Scientist: The surface our minibinder covers on NusB, a transcription antitermination protein from Acetobacter, is formed by helices and nearby loops, mixing greasy and charged side chains.

The target's sequence is MAVQTHTPQRPRTAARLAAVQALFQIDQNADFADEVIQQFIIYRFNAEQAQLSYEEGCVPSPDVQLFDSVVKKALLHRGRITELLKETLPETWPVERLDPVLRALFMASMGELLENSIPAPVLINEYMDIAHGFFSGDEPKLVNGVLDTITTKLQADTKGHNAD

The 67-residue starting binder is SEDEDESVEELRERARRLFRIARAGLRNASSPEDRIEAYLLLFDGFTLALRAGISFEEIREIEEEFQ

Here is the predicted structure of the unmutated complex.
Amino acid sequence: MAVQTHTPQRPRTAARLAAVQALFQIDQNADFADEVIQQFIIYRFNAEQAQLSYEEGCVPSPDVQLFDSVVKKALLHRGRITELLKETLPETWPVERLDPVLRALFMASMGELLENSIPAPVLINEYMDIAHGFFSGDEPKLVNGVLDTITTKLQADTKGHNAD
Amino acid sequence: SEDEDESVEELRERARRLFRIARAGLRNASSPEDRIEAYLLLFDGFTLALRAGISFEEIREIEEEFQ
Repeated sequence: MAVQTHTPQRPRTAARLAAVQALFQIDQNADFADEVIQQFIIYRFNAEQAQLSYEEGCVPSPDVQLFDSVVKKALLHRGRITELLKETLPETWPVERLDPVLRALFMASMGELLENSIPAPVLINEYMDIAHGFFSGDEPKLVNGVLDTITTKLQADTKGHNAD
Repeated sequence: SEDEDESVEELRERARRLFRIARAGLRNASSPEDRIEAYLLLFDGFTLALRAGISFEEIREIEEEFQ
């Protein structure tokens, strides 16, 4: 079989996956965000250093600026993200029941949605890929539904509901 | 052709091993620290899958082979 293992480079996807992991670590370990970000830059994104530590942890060449931006946007908007998430989750998925990785995924994705820096369908598709990797149950459907609903809410807010 | 002989199947098998270990860790976790460690291994598996050019949907199919 031809070598496909070193040909595909997905720097934006790698950055978003790393951002979800960083947000997970910040949420679970109560580490300072700057320290977590630097740990990723020094150890996870540096292929030579990662090679010396372990091979399975080597991250493909990620878009470092995108990684930094996603983590920081999520933290900047943490309060609003939490409020929107509580408003949008169905009763069968209370916030306290969310898998911690799923919560980190929502933090990253909703932070990007609030900044409106790329088209929402592109963004949702990127995070749907990650969700499908982590979860085989109903979680990917939940992600799609929540992010779609939030996108609709944000579009309605920017148009001004009572501009007669 | 020269030193590009590491196959998608070899990387897939390495990713499969990481997913198996991580999922077992989640099932057997008895503390928050155990769960965190298992999730970090799972992230490592997805990182390896991206390196291999494997889609996240394919990863889910790989894990279903353990069921």

Colleague: The binder lays its second helix across the target's Leu17, Phe24, Val101 and Phe134. All the structures and binding changes we discuss are computed, not measured. Each step is compared with the reference, the best design so far.

Scientist: I claim the F43W variant and the starting binder bind about equally. True or false?

Colleague: False; it is predicted to bind worse. The binder's Phe43 sits among the target's Leu17, Val20, Gln21, Phe24, Val101 and Phe134. Tryptophan loses Phe24, the pose shifts, and the binder's Leu40 leaves the target's Phe24 and Gln25. The larger ring probably fits poorly.

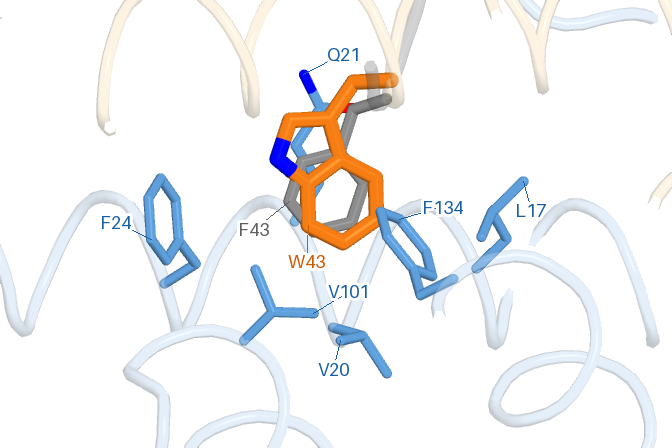
F43W beside the target's Leu17, Phe24 and Phe134, with the old side chain gray, the new one orange and target residues blue. These views use one predicted model apiece and draw its polar contacts as dashes; the text counts only contacts that most of the models share.

Scientist: Would you expect F43I with F46I to help engagement?

Colleague: No, they should hinder it greatly, and no reliable complex emerges. The binder's Phe46, a helical turn from Phe43, lies against the target's Leu17, Gly133 and Phe134. Branched isoleucines may be poor substitutes for these flat rings.

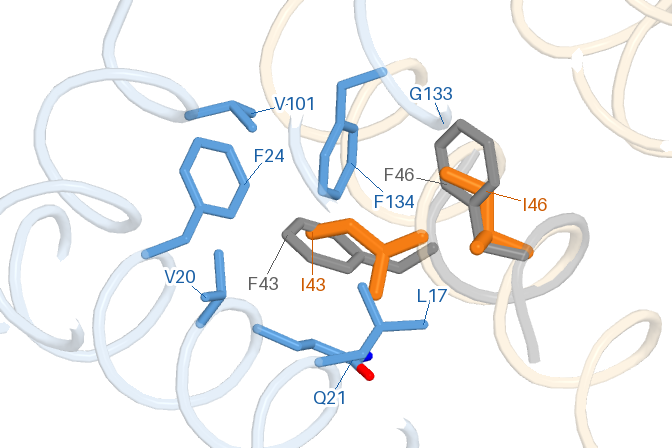
F43I and F46I near the target's Leu17, Phe24 and Phe134.

Scientist: Would E6M, R23W, F43V and D44W be worth keeping?

Colleague: No, predicted binding collapses, leaving the pose uncertain. Binder Glu6 has no steady contact, but Arg23 hydrogen-bonds to the target's Phe134 backbone and Asp44 pairs with its Arg44. Those side chains go along with the Phe43 ring, so blame can't be assigned.

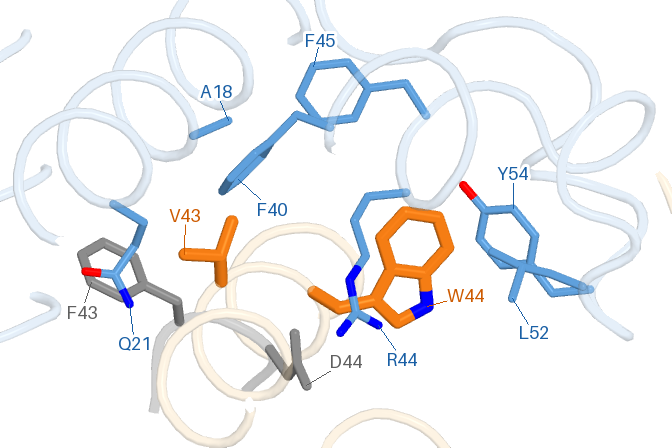
F43V and D44W near the target's Gln21 and Arg44.

Scientist: F43Y binds about as well as the reference. True or false?

Colleague: False; it is predicted to bind far worse, without a trustworthy pose. Tyrosine adds only a hydroxyl, so I infer that this largely greasy pocket lacks the room or a partner for it.

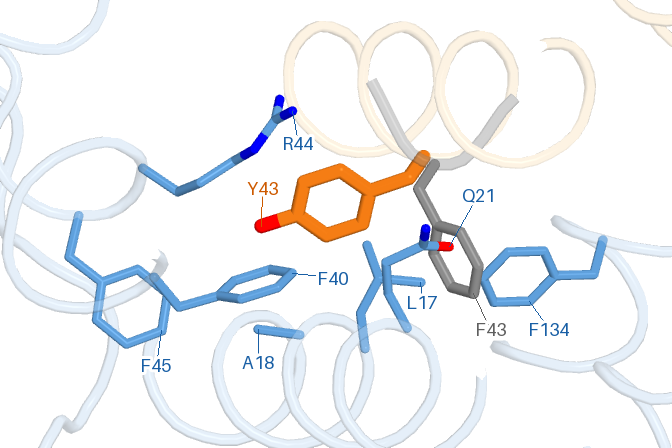
F43Y near the target's Leu17, Gln21 and Phe134.

Scientist: Should F43L with F46M help?

Colleague: No, expect much weaker engagement, with no convincing placement. Both stay hydrophobic, which suggests that shape matters too around the target's Leu17 and Phe134, though the two mutations can't be separated.

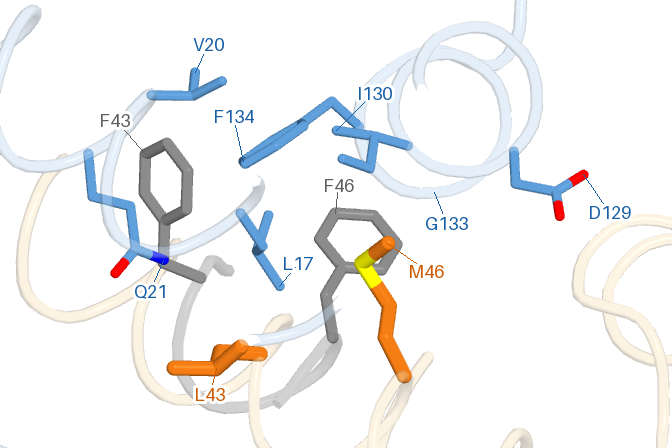
F43L and F46M near the target's Leu17, Gly133 and Phe134.

Scientist: Would E10R with E57R be worth adopting?

Colleague: Yes, predicted binding improves, making this the reference. Neither binder glutamate has a steady contact. The pose shifts and Arg57, in the third helix, forms a salt bridge with the target's Asp129, while Arg10 finds no partner. That charge pairing is a plausible but unisolated cause.

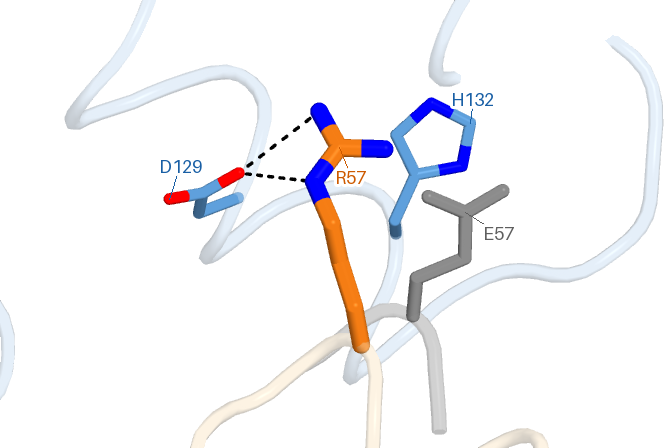
E57R beside the target's Asp129 and His132.

Scientist: True or false: R35H, L40V, R51F and A52R together leave binding about equal.

Colleague: False; modelled binding is far worse, and the pose is unresolved. In the reference, binder Leu40 rests on the target's Phe24 and Gln25, and Arg51 on its Leu52 and Pro62; the others make no steady contact. Disturbed packing could explain it, but no single mutation stands out.

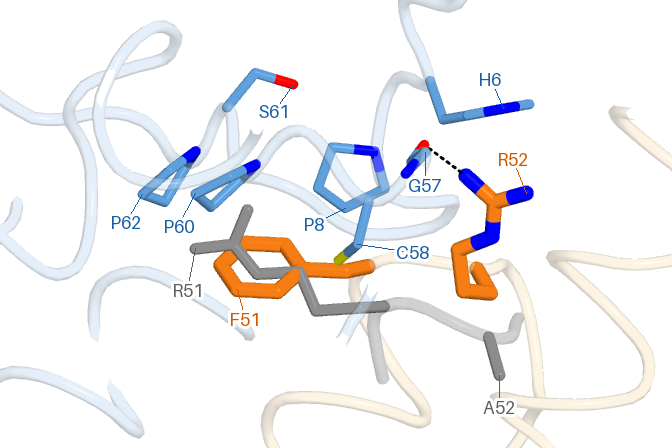
R51F and A52R near the target's Pro8, Pro60 and Pro62.

Scientist: Would you expect L42Y to help?

Colleague: No, it should hinder engagement badly. Like the binder's Leu42, tyrosine touches the target's Phe134, but binder Arg23 loses its hydrogen bonds to the target's Gly133 and Phe134 backbone. The bulkier ring may crowd it out.

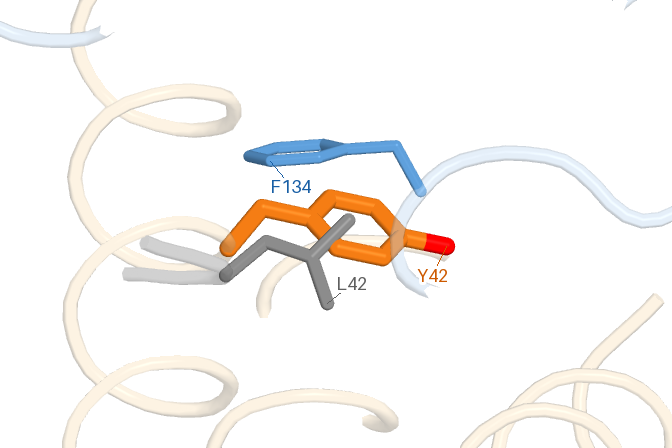
L42Y beside the target's Phe134.

Scientist: Are S7R, R14A, I21V and I54L worth keeping together?

Colleague: Yes, computed binding improves, and all are carried forward. None of the replaced residues touches the target steadily in the reference. Afterwards, the binder's loop residue Leu54 makes a backbone hydrogen bond to the target's Arg10, and binder Tyr39 reaches the target's Phe134. The benefit may be indirect, through how the binder settles.

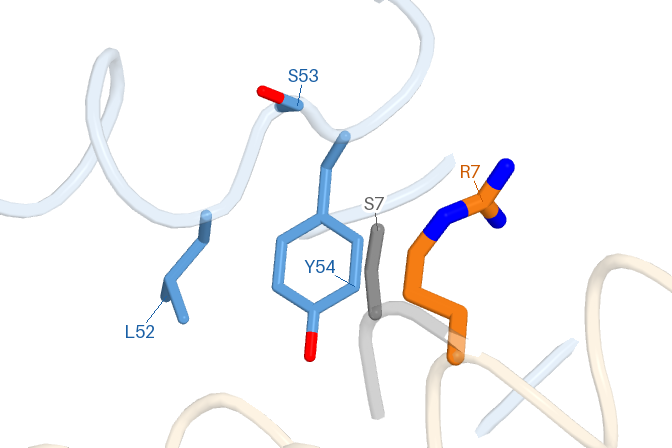
S7R near the target's Leu52, Ser53 and Tyr54.

Scientist: I claim R7P, F43Y, F46R and A52L together leave binding about equal.

Colleague: False; predicted binding is far worse, with no dependable pose. Binder Arg7 has no steady contact and Ala52 only grazes the target's Thr7. But proline can disrupt a helix, arginine at 46 brings charge to a greasy patch, and F43Y already fares badly alone.

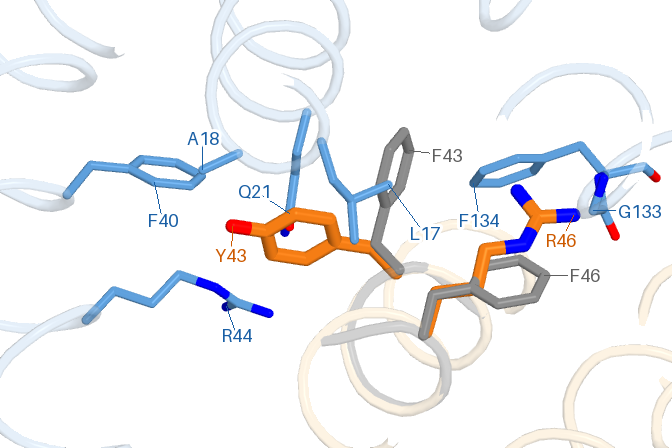
F43Y and F46R, overlaid on the earlier design's pose, near the target's Leu17 and Phe134.

Scientist: Should L50Y, R51K, A52E and F56M help?

Colleague: No, they should weaken engagement sharply. Binder position 50 trades the target's Ala14 for its Arg10, and 56 loses Thr13 and Ile130 while gaining Gly133. Binder Lys51 reaches the target's Leu52 and Pro60, and Glu52 still just brushes Thr7. I suspect poorer hydrophobic fit at 50 and 56.

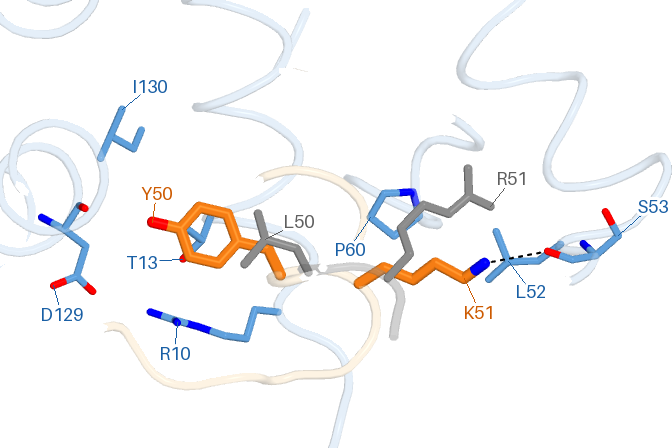
L50Y and R51K near the target's Arg10, Thr13 and Pro60.

Scientist: Would L42Y be worth adopting in the current reference?

Colleague: No, predicted binding declines steeply. Tyrosine keeps the target's Phe134, but the pose shifts, binder Tyr39 leaves Phe134, and Arg23 again loses its backbone bonds. New packing elsewhere apparently doesn't compensate.

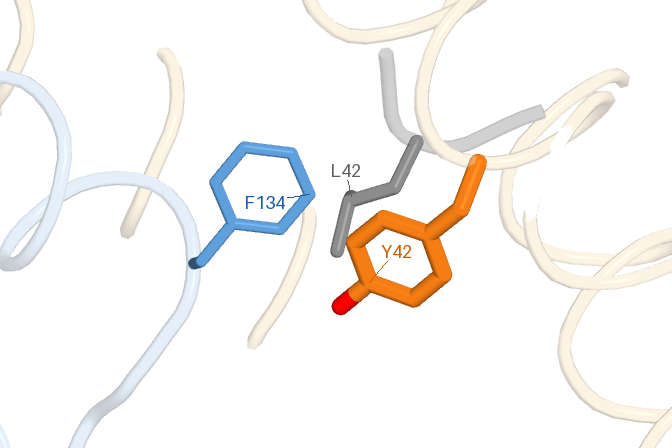
L42Y next to the target's Phe134.

Scientist: The R51S variant and the reference bind about equally. True or false?

Colleague: False; it is predicted to bind better and becomes the reference. Binder Arg51 only skims the target's Val59 and Pro60. Serine sits against Pro60, and binder Leu48 gains the target's Tyr54. A small side chain may let this end of the helix nestle closer.

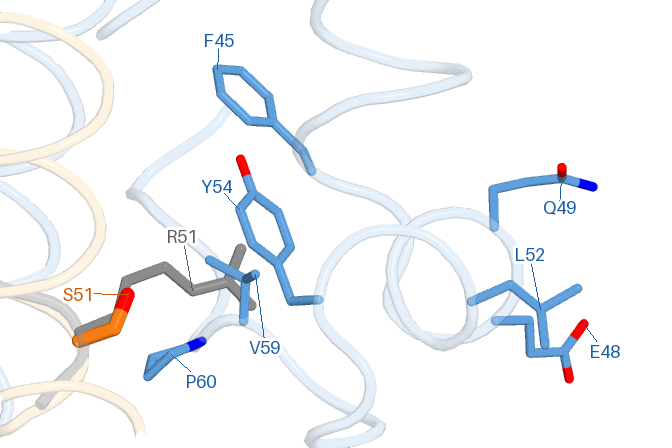
R51S near the target's Tyr54, Val59 and Pro60.

Scientist: Would you expect Y39Q to help?

Colleague: No, it should hinder engagement considerably. Binder Tyr39 lies against the target's Phe24, Asp99, Val101 and Phe134 and hydrogen-bonds to Asp99. Glutamine keeps that bond but loses packing on Asp99 and Phe134, and some distant contacts go too. The ring itself seems to matter.

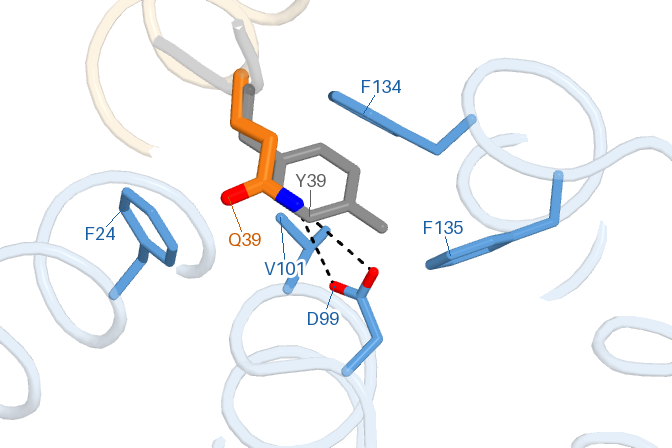
Y39Q among the target's Phe24, Asp99, Val101 and Phe134.

Scientist: Is I36V worth keeping?

Colleague: Not especially; predicted binding barely changes, so the reference stays. Valine at the binder's position 36 meets the target's Phe24 and Gln28 just as isoleucine does, so the extra carbon appears dispensable.

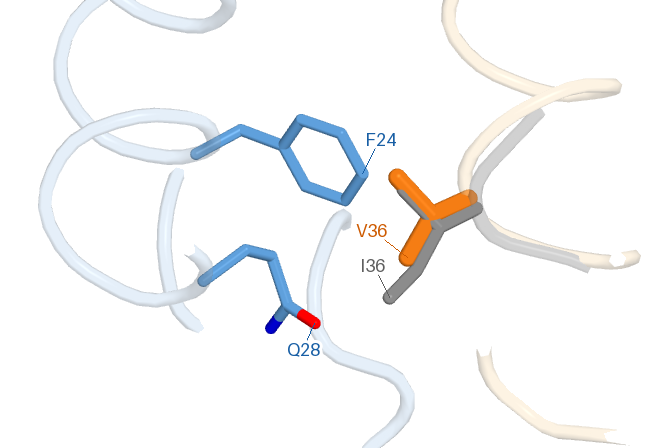
I36V beside the target's Phe24 and Gln28.

Scientist: True or false: I36V with Y39Q binds about as well as the reference.

Colleague: False; modelled binding is far worse. Binder Val36 holds its contacts, but the pose shifts, Gln39 loses the target's Asp99 and Phe134, and Arg23 loses its backbone bonds. The single mutations point to Y39Q as the cause.

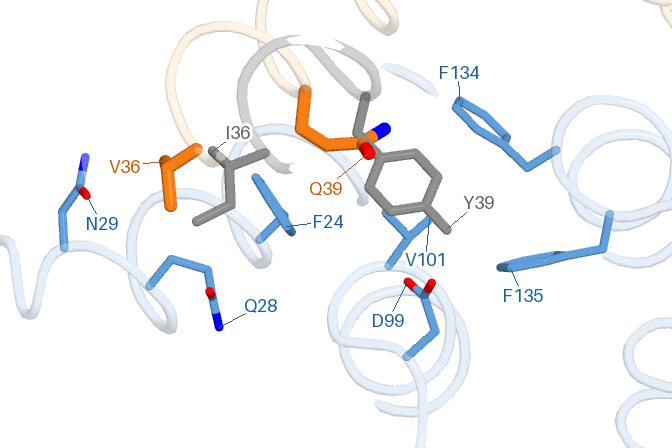
Y39Q and I36V near the target's Phe24, Gln28 and Asp99.

Scientist: Should L42Y help with the binder's Ser51 in place?

Colleague: No, expect a large loss. Tyrosine still touches the target's Phe134, and binder Phe46 gains its Ile130, but Arg23 again lets go of the target's backbone, consistent with crowding.

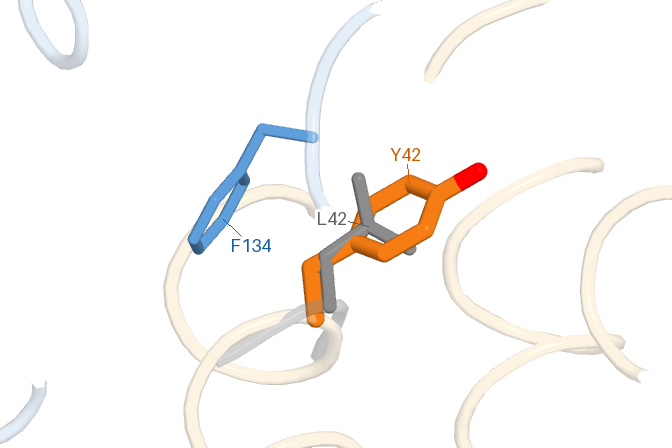
L42Y against the target's Phe134.

Scientist: Would R23T, Y39F, F46Y and F56R be worth adopting?

Colleague: No, predicted binding falls heavily, and the pose shifts. Binder Thr23 loses the backbone bonds, and Phe39 loses the target's Phe134 and, lacking a hydroxyl, the Asp99 bond. Binder Tyr46 and Arg56 both bond to the target's Asp129, but Arg56 gives up Thr13, Leu17 and Ile130. The new polar contacts apparently can't offset the combined losses.

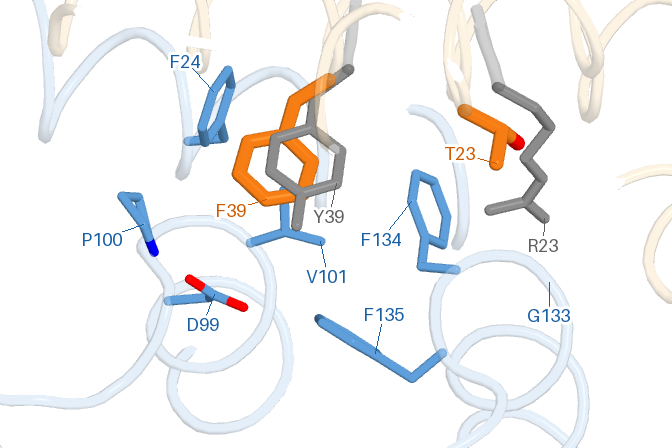
Y39F and R23T near the target's Asp99, Gly133 and Phe134.

Scientist: I claim E13R with L42Y leaves binding about equal.

Colleague: False; it is predicted to be far worse. Binder position 13 has no steady contact either way. Tyr42 stays on the target's Phe134 while Arg23's backbone bonds and Tyr39's Phe134 contact vanish, so L42Y probably suffices to explain it.

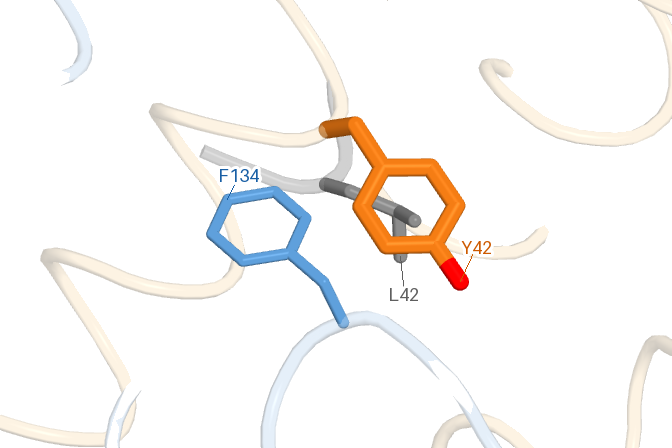
L42Y alongside the target's Phe134.

Scientist: Which design comes out best?

Colleague: The one carrying S7R, E10R, R14A, I21V, R51S, I54L and E57R, predicted to bind far better than the start, with a confidently modelled interface.

Its sequence is SEDEDERVERLREAARRLFRVARAGLRNASSPEDRIEAYLLLFDGFTLALSAGLSFREIREIEEEFQ

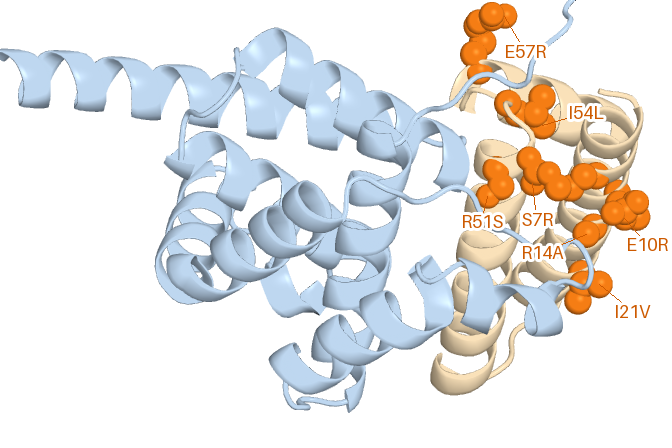
The final complex, with the target pale blue, the binder pale orange and side chains differing from the start as orange spheres.

Scientist: So what does this target want from a binder?

Colleague: The predictions favor an aromatic core on the binder's second helix: Phe43 in the pocket lined by the target's Leu17, Val20, Phe24 and Val101, and Tyr39 packing nearby while bonding to Asp99. Binder Phe46, Leu50 and Phe56 extend hydrophobic cover over the target's Leu17, though they are only changed in combinations.

Around that core, they favor binder Arg23 reaching the target's Gly133 and Phe134 backbone, leucine at 42, a small serine at 51, and either isoleucine or valine at 36. Arginine at 57 is less certain, since its salt bridge isn't among the final contacts. They argue against replacing Phe43, putting tyrosine at 42, or trading the ring at 39 for a polar side chain alone.